# Editing a nanobody against endodeoxyribonuclease RusA

The surface of endodeoxyribonuclease RusA covered by this nanobody comprised two helices, nearby loops and a stretch of strand. The helices presented alanine, methionine and leucine side chains, a nonpolar patch with an arginine and a histidine beside it.

Target sequence: MTTFFMPMIPPTSTHQQQGHTVDKHGVHHFYKRNNGEAEAKLAAHLMKHIPEQPYHGAVQVIVKWCYPIKAKHQDGEPYTNKPDVDNLCKALFDIMTRLHYWGDDKQIYSAVVEKYWADVPGVFVQITEAEKEELK

Starting nanobody (VHH): ELQLVESGGGLVQAGGSLTVSCAASGDTFSIAVMGWSRQAPGKERELVAEILVNGNTYYADTVKGRFTISRDNAKNTLYLQMNSLKPEDTAMYYCAAFTINPSGVNDHWGQGTQVTVSG

This is the structural model for those sequences.
């Protein structure tokens, strides 16, 4: 089980764009637009938490996106502004895959992704490998 | 901008050995992952080997035990030592890098170096 917190301001823009191109040789290229500062901070933090070995089995990933409190919001209150949880999840998991947290993100059989207003801004991550159920 | 230039490809007999190199220039301090991919005619590009800035290495099952990836940080040069070469290793070999810098994350590719294994 891997658990860590990345202290940072999570992404707040909906203008993030991701691209995937195939060159004339059939090679897949992934790229990010210049508005990727938050993704760069994510990647820099994720570099510090690379497991000693990639997870080889099925994994559950719990992610809590903690945004700095504004106006009358309270710590632990659900965050319902953009970006959407699916966009955040894709950005995070793509980087984790590239950094060899696992071999392929299809190993993620369960993802719990939540957004909150919080006193301490950042991103909580917990990775738990599924236990094989013994059959017969 | 990061530039990657491969060299050392050529024709080699089956069972032989060859080393390909990738010289990196430009923003080499932003490199988090470097590696080799290959593409044979009519096939999709496949990952061969990668080395992380922390020294961890990863290999495709098809090359484990035969290929060794290494990096010389002083020369900013990535190497792939290929031993016990087989005709199915024939491909264009591409150097790649994954960079993390304040403006974002990016993948970079070289132009490739051809490796041909006869026999």
């Amino acid at each position: 089980m891997t658990t860590f917190f990345m202290p940072m301001i999570p992404p707040t823009s909906t203008h993030q764009q991701q691209g995937h191109t195939v060159d004339k040789h059939g090679v897949h290229h992934f790229y990010k637009r210049n508005n990727g500062e938050a993704e760069a901070k994510l990647a820099a933090h994720l570099m510090k938490h690379i497991p000693e070995q990639p997870y080889h089995g099925a994994v559950q990933v719990i992610v809590k996106w903690c945004y700095p409190i504004k106006a009358k919001h309270q710590d632990g209150e659900p965050y319902t502004n953009k970006p959407d949880v699916d966009n955040l999840c894709k950005a995070l998991f793509d980087i984790m895959t590239r950094l060899h947290y696992w071999g392929d993100d299809k190993q993620i059989y369960s993802a719990v992704v939540e957004k909150y207003w919080a006193d301490v801004p950042g991103v909580f991550v917990q990775i738990t490998e599924a236990e094989k159920e013994e059959l017969k | 901008e990061l530039q990657l230039v491969e060299s050392g490809g050529g024709l080699v007999q089956a069972g032989g050995s060859l080393t390909v190199s990738c010289a990196a220039s430009g923003d080499t301090f932003s490199i988090a992952v470097m590696g080799w991919s290959r593409q044979a005619p009519g096939k999709e590009r496949e990952l061969v080997a990668e080395i992380l800035v922390n020294g961890n290495t990863y290999y495709a099952d098809t090359v484990k035990g035969r290929f060794t990836i290494s990096r010389d940080n002083a020369k900013n040069t990535l190497y792939l030592q290929m031993n016990s070469l087989k005709p199915e290793d024939t491909a264009m070999y591409y150097c790649a890098a994954f960079t993390i810098n304040p403006s974002g994350v990016n993948d970079h590719w070289g132009q490739g170096t051809q490796v041909t294994v006869s026999g």

All structures and binding changes were computed predictions, with nothing measured at the bench. Numbering ran sequentially along each chain rather than by an antibody scheme. Each mutant was made from the best design so far, the incumbent, and compared with it.

## 1. N54L

With N54L applied, predicted binding stayed about flat. In CDR2, Asn54 had only grazed target Ile50, whereas the leucine rested against target Met47. The nonpolar pairing was chemically reasonable but brought no clear benefit, and the starting design remained the incumbent.

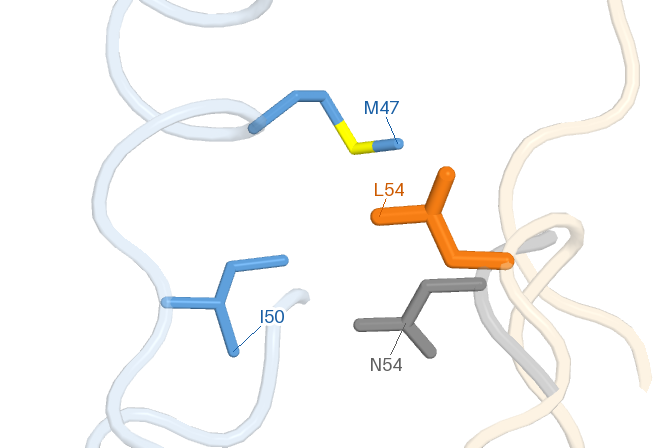
N54L near target Met47 and Ile50, with the old side chain gray, the new one orange and target residues blue. Each close-up shows one of several predicted models, with close polar atoms joined by dashes; the description keeps to bonds found in a majority of the models.

## 2. F98R

Predicted binding after F98R was far weaker. Phe98 in the binder's CDR3 had lain against target Arg98 and Leu99, and the mutant could not be placed reliably on the target. The edit probably removed useful ring packing while bringing two positive charges together. Phe98 was kept.

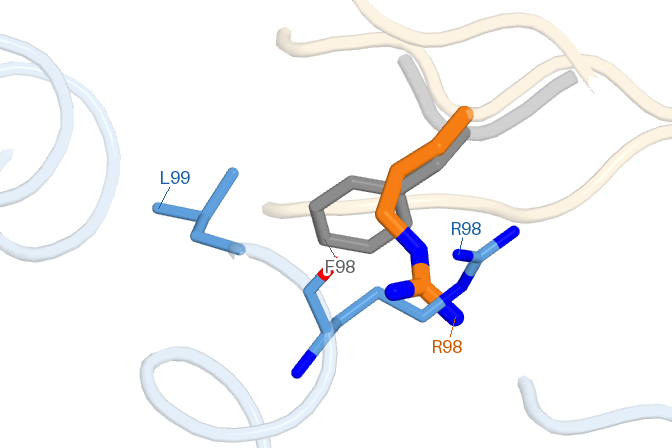
F98R overlaid on the earlier design's pose, with target Arg98 and Leu99.

## 3. A32K

A32K left the nanobody a stronger predicted binder. Ala32 in CDR1 had contacted target Met47, and the lysine did too. Its long hydrocarbon stem may have covered the methionine better, though the unchanged partner did not itself explain the gain. This mutant became the incumbent.

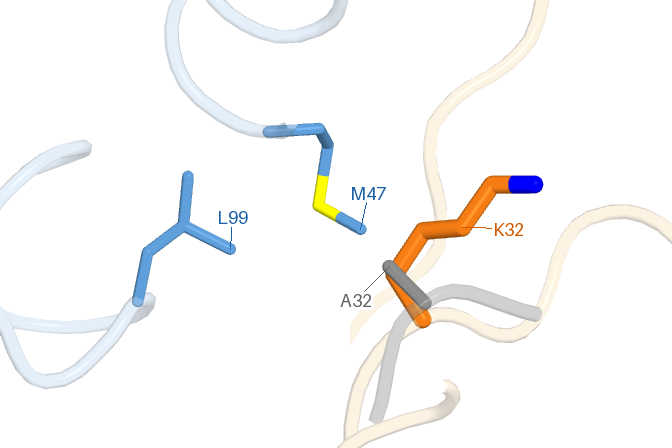
A32K with target Met47 and Leu99.

## 4. L52Y/I100S/D107Q

Between L52Y/I100S/D107Q and the incumbent, the predicted advantage went to the incumbent by a wide margin. In CDR2, Leu52 had packed against target Ile50 and His100. In CDR3, Ile100 had covered target Ala43 and Met47, and Asp107 had formed a salt bridge with target Arg98.

No dependable pose emerged. Added bulk, lost nonpolar surface and lost charge were all possible causes, and the edits were dropped together.

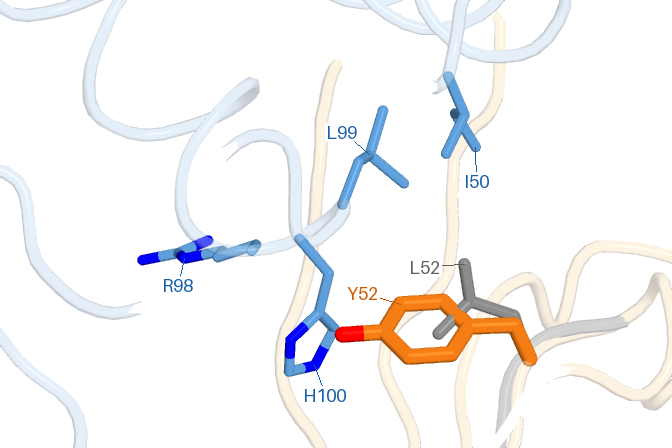
L52Y overlaid on the earlier pose, with target Ile50, Arg98, Leu99 and His100.

## 5. I100L/G104K/V105L

With I100L/G104K/V105L installed, the nanobody was predicted to be a much inferior binder. Besides the Ile100 packing, CDR3 had made glancing contacts through Gly104, with target Gly36 and Ala40, and Val105, with target Glu39, Ala40 and Ala43. The mutant's placement was uncertain. Reshaping a loop so near the helix may have spoiled its fit, but no single edit could be blamed, and none was kept.

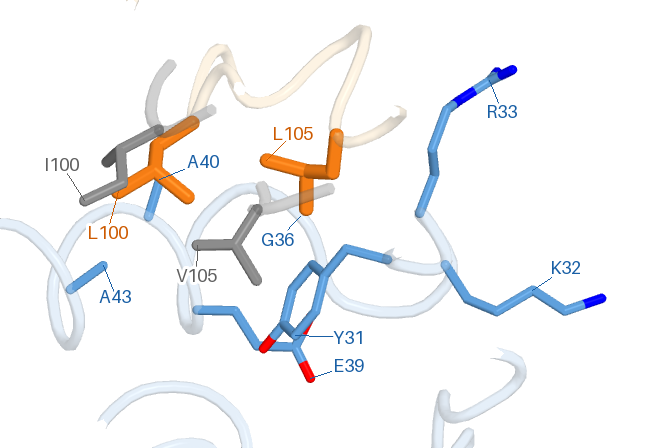
V105L and I100L, with target residues including Gly36, Glu39, Ala40 and Ala43.

## 6. V105N

Modelled binding by the V105N mutant trailed far behind the incumbent's. Binder Val105 had only brushed target Glu39, Ala40 and Ala43, yet asparagine left no convincing complex. Such light contacts did not explain the loss. Valine's branched, nonpolar side chain may have supported the shape of CDR3, and it was retained.

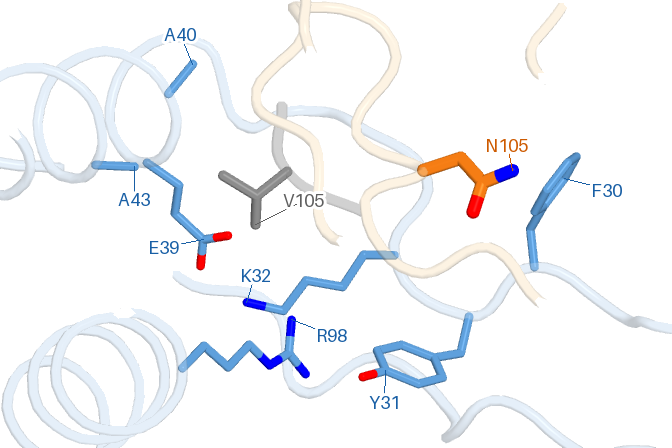
V105N overlaid on the earlier pose, with target residues including Glu39, Ala40 and Ala43.

## 7. L52E/Y58N/N106D

When L52E/Y58N/N106D was applied, predicted binding fell steeply. Binder Leu52 had met target Ile50 and His100, Tyr58 in CDR2 had lain on target Pro54 and His100, and Asn106 in CDR3 had touched target Lys32. The mutant had no reliable pose. Trading a leucine and an aromatic ring for polar groups plausibly stripped the packing around target His100, although the three effects were not separated. The incumbent stood.

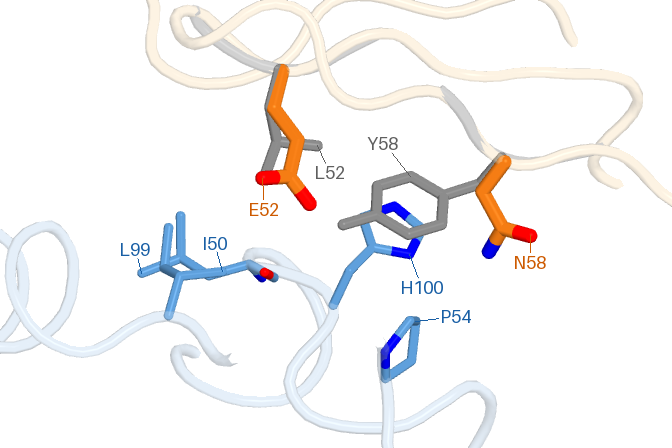
L52E and Y58N overlaid on the earlier pose, with target Ile50, Pro54, Leu99 and His100.

## 8. E50D/N56S/D107H

Computed binding after E50D/N56S/D107H was far stronger. In the incumbent, Glu50 of CDR2 had packed against target His100 and hydrogen-bonded to it. The shorter Asp50 kept both interactions and added a salt bridge to target Arg98. Binder His107 gave up the aspartate's salt bridge to that arginine, instead packing against it and target Lys32 and forming a backbone-to-backbone hydrogen bond with the lysine. Binder Asn56 had skimmed target Pro51 and Glu52, while Ser56 made no lasting contact.

Elsewhere, binder Gln3 gained packing against target His29, binder Leu4 gained a backbone hydrogen bond to the same residue, and binder Val33 reached target Arg98. Binder Leu52 lost its packing with target Ile50. Moving the arginine's acidic partner into CDR2 may have freed CDR3 to lie along the target strand. All three edits were carried forward in the new incumbent.

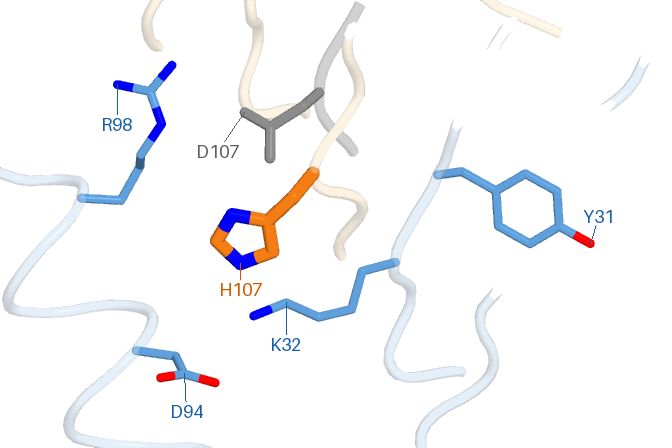
D107H with target Tyr31, Lys32, Asp94 and Arg98.

## 9. G35Q

G35Q left the nanobody a much weaker predicted binder. Gly35, at the end of CDR1, had been just within reach of target Arg98, and glutamine gave no trustworthy arrangement. The absence of a side chain probably left room for the arginine or for neighbouring binder residues. Glycine stayed.

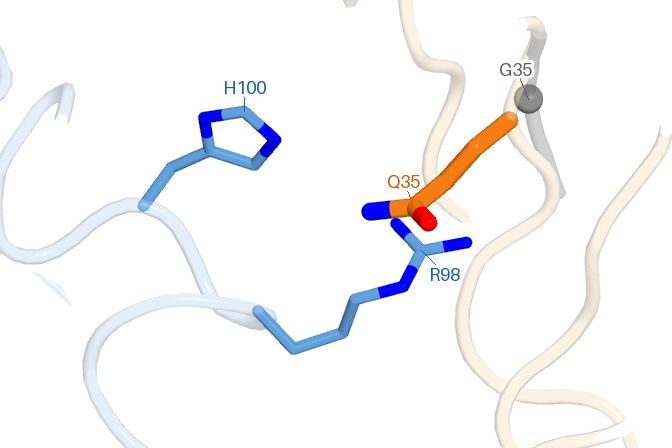
G35Q overlaid on the earlier pose, with target Arg98 and His100.

## 10. D50E/Y58F/H107D

Set against D50E/Y58F/H107D, the incumbent held a large predicted advantage. Binder Glu50 preserved the aspartate's contacts with target Arg98 and His100. Binder Asp107 also formed a salt bridge to that arginine, but lost the histidine's backbone bond and packing with target Lys32. Binder Phe58 still met target His100 but no longer Pro54.

Binder Leu52 regained target Ile50, while binder Leu4, Val33 and Phe98 lost their respective contacts with target His29, Arg98 and Ile95. An extra salt bridge apparently could not make up for the lost backbone bonds and packing. The mutant was discarded.

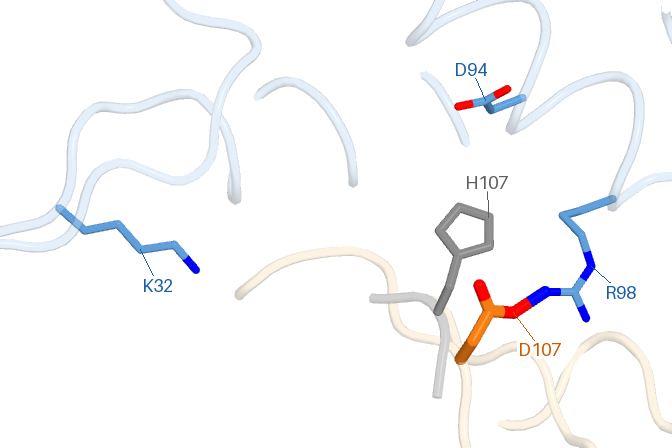
H107D with target Lys32, Asp94 and Arg98.

## 11. G35A/Y58H/I100V

With G35A/Y58H/I100V installed, the nanobody was modelled as a far inferior binder, and its position on the target was unresolved. The edits added a methyl group near target Arg98, shrank the ring that had covered target Pro54 and His100, and shortened the side chain that had spanned target Ala40, Ala43 and Met47. So large a loss from modest changes suggested a close fit at one or more of these sites. None was adopted.

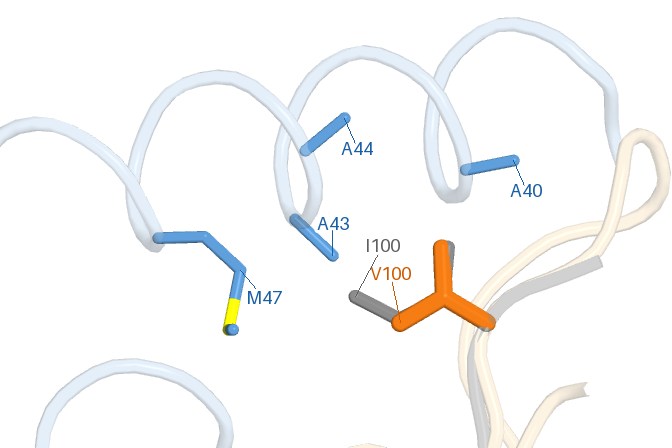
I100V overlaid on the earlier pose, with target Ala40, Ala43, Ala44 and Met47.

## 12. F98G

Predicted binding by the F98G mutant fell far short of the incumbent's. Binder Phe98 had nestled against target Ile95, Arg98 and Leu99, and without the ring no well-defined complex appeared. Since both glycine and arginine fared badly here, loss of the large nonpolar side chain was a likelier shared cause than charge repulsion. The phenylalanine stayed.

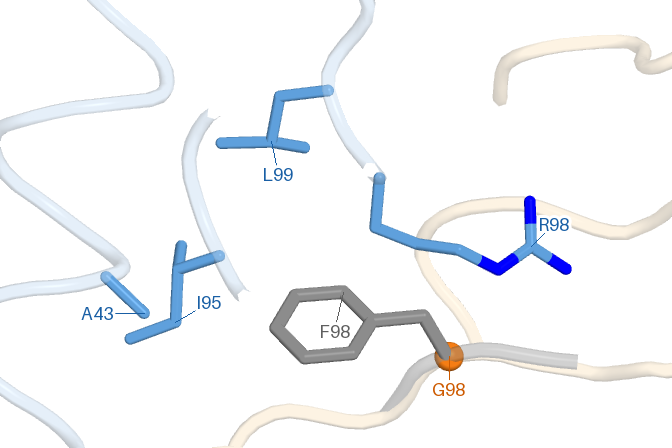
F98G overlaid on the earlier pose, with target Ala43, Ile95, Arg98 and Leu99.

## 13. D50E

When D50E was applied alone, predicted binding dropped sharply. Binder Glu50 held on to target His100 but lost the salt bridge to target Arg98. Binder Val33 stopped packing against that arginine, as did binder His107 against target Lys32. A new hydrogen bond from His107 to the arginine, and new packing of binder Val105 against target Asn34 and Ile95, did not compensate.

This mutant isolated the effect of one extra methylene. Glutamate had also accompanied a large loss in mutant 10 with its salt bridge intact, so length and the surrounding fit seemed to matter beyond charge alone. Asp50 was kept.

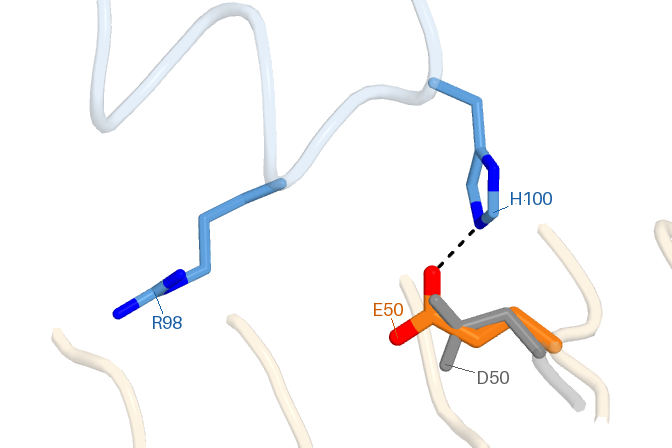
D50E with target Arg98 and His100.

## 14. D50S/I100M/P102K

Expected binding after D50S/I100M/P102K was much weaker, and no pose was firm enough to interpret. Serine removed the charge facing target Arg98, and flexible methionine replaced the branched isoleucine over target Ala40, Ala43 and Met47. Lysine replaced a CDR3 proline that had lightly touched target Gly36, Glu37 and Ala40 and may have stiffened the loop. Any of these could have contributed, and the incumbent was unchanged.

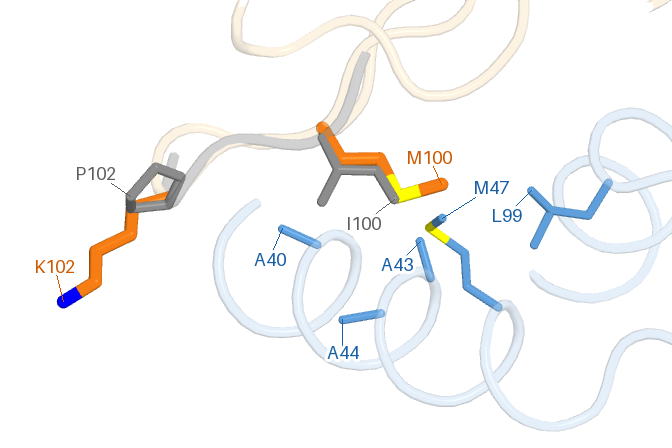
I100M and P102K with target Ala40, Ala43, Ala44, Met47 and Leu99.

## 15. D50S/S103Y/N106E

D50S/S103Y/N106E left the nanobody a weaker predicted binder. Binder Ser50 kept the hydrogen bond and packing with target His100 but lost the salt bridge to target Arg98. In CDR3, Tyr103 preserved the serine's backbone bond to target Gly36, and Glu106 stayed against target Arg33, exchanging a hydrogen bond for a salt bridge.

Binder Val105 gained packing with target Asn34 and Ile95, and binder His108 with target Tyr31. Packing was lost between binder Val33 and target Arg98, and between binder His107 and Trp109 and target Lys32. The decline was milder than with D50E, perhaps because serine was short enough to fit or because the other edits compensated. The incumbent was retained.

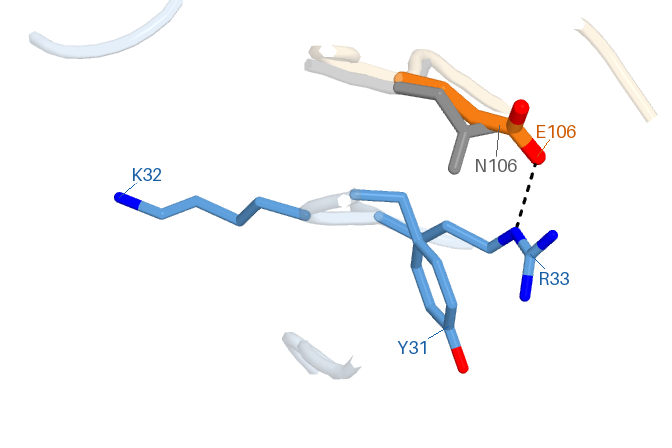
N106E with target Tyr31, Lys32 and Arg33.

## The final design and what the target favored

The best design was mutant 8, carrying A32K/E50D/N56S/D107H relative to the start. It had a confidently modelled interface and was predicted to bind far better than the starting nanobody.

Final sequence: ELQLVESGGGLVQAGGSLTVSCAASGDTFSIKVMGWSRQAPGKERELVADILVNGSTYYADTVKGRFTISRDNAKNTLYLQMNSLKPEDTAMYYCAAFTINPSGVNHHWGQGTQVTVSG

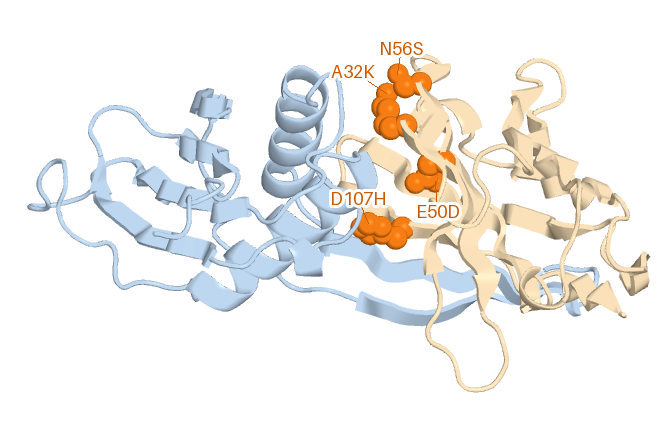
The whole final complex, with the target pale blue, the binder pale orange and side chains that differ from the start as orange spheres.

Over the helices, the predictions favored a large nonpolar ring at binder position 98, against target Ile95, Arg98 and Leu99, and lysine over alanine at binder position 32, beside target Met47. At binder position 50 they favored a short acid, aspartate, which engaged both target Arg98 and His100. Binder Ile100 supplied branched nonpolar packing on target Ala40, Ala43 and Met47, and binder Tyr58 supplied aromatic packing on target Pro54 and His100. Every mutant that changed either fared badly, though neither was edited alone.

Along the strand and the adjoining loop, the favored design paired backbone with backbone: binder Ser103, Val105, His107 and Trp109 bonded to target Gly36, Asn34, Lys32 and Phe30, respectively. Histidine at binder position 107 belonged to this arrangement, but its own contribution was never isolated.

On the binder, the predictions argued against removing the Phe98 ring, lengthening Asp50, replacing Val105 with polar asparagine, or putting a long side chain in place of Gly35.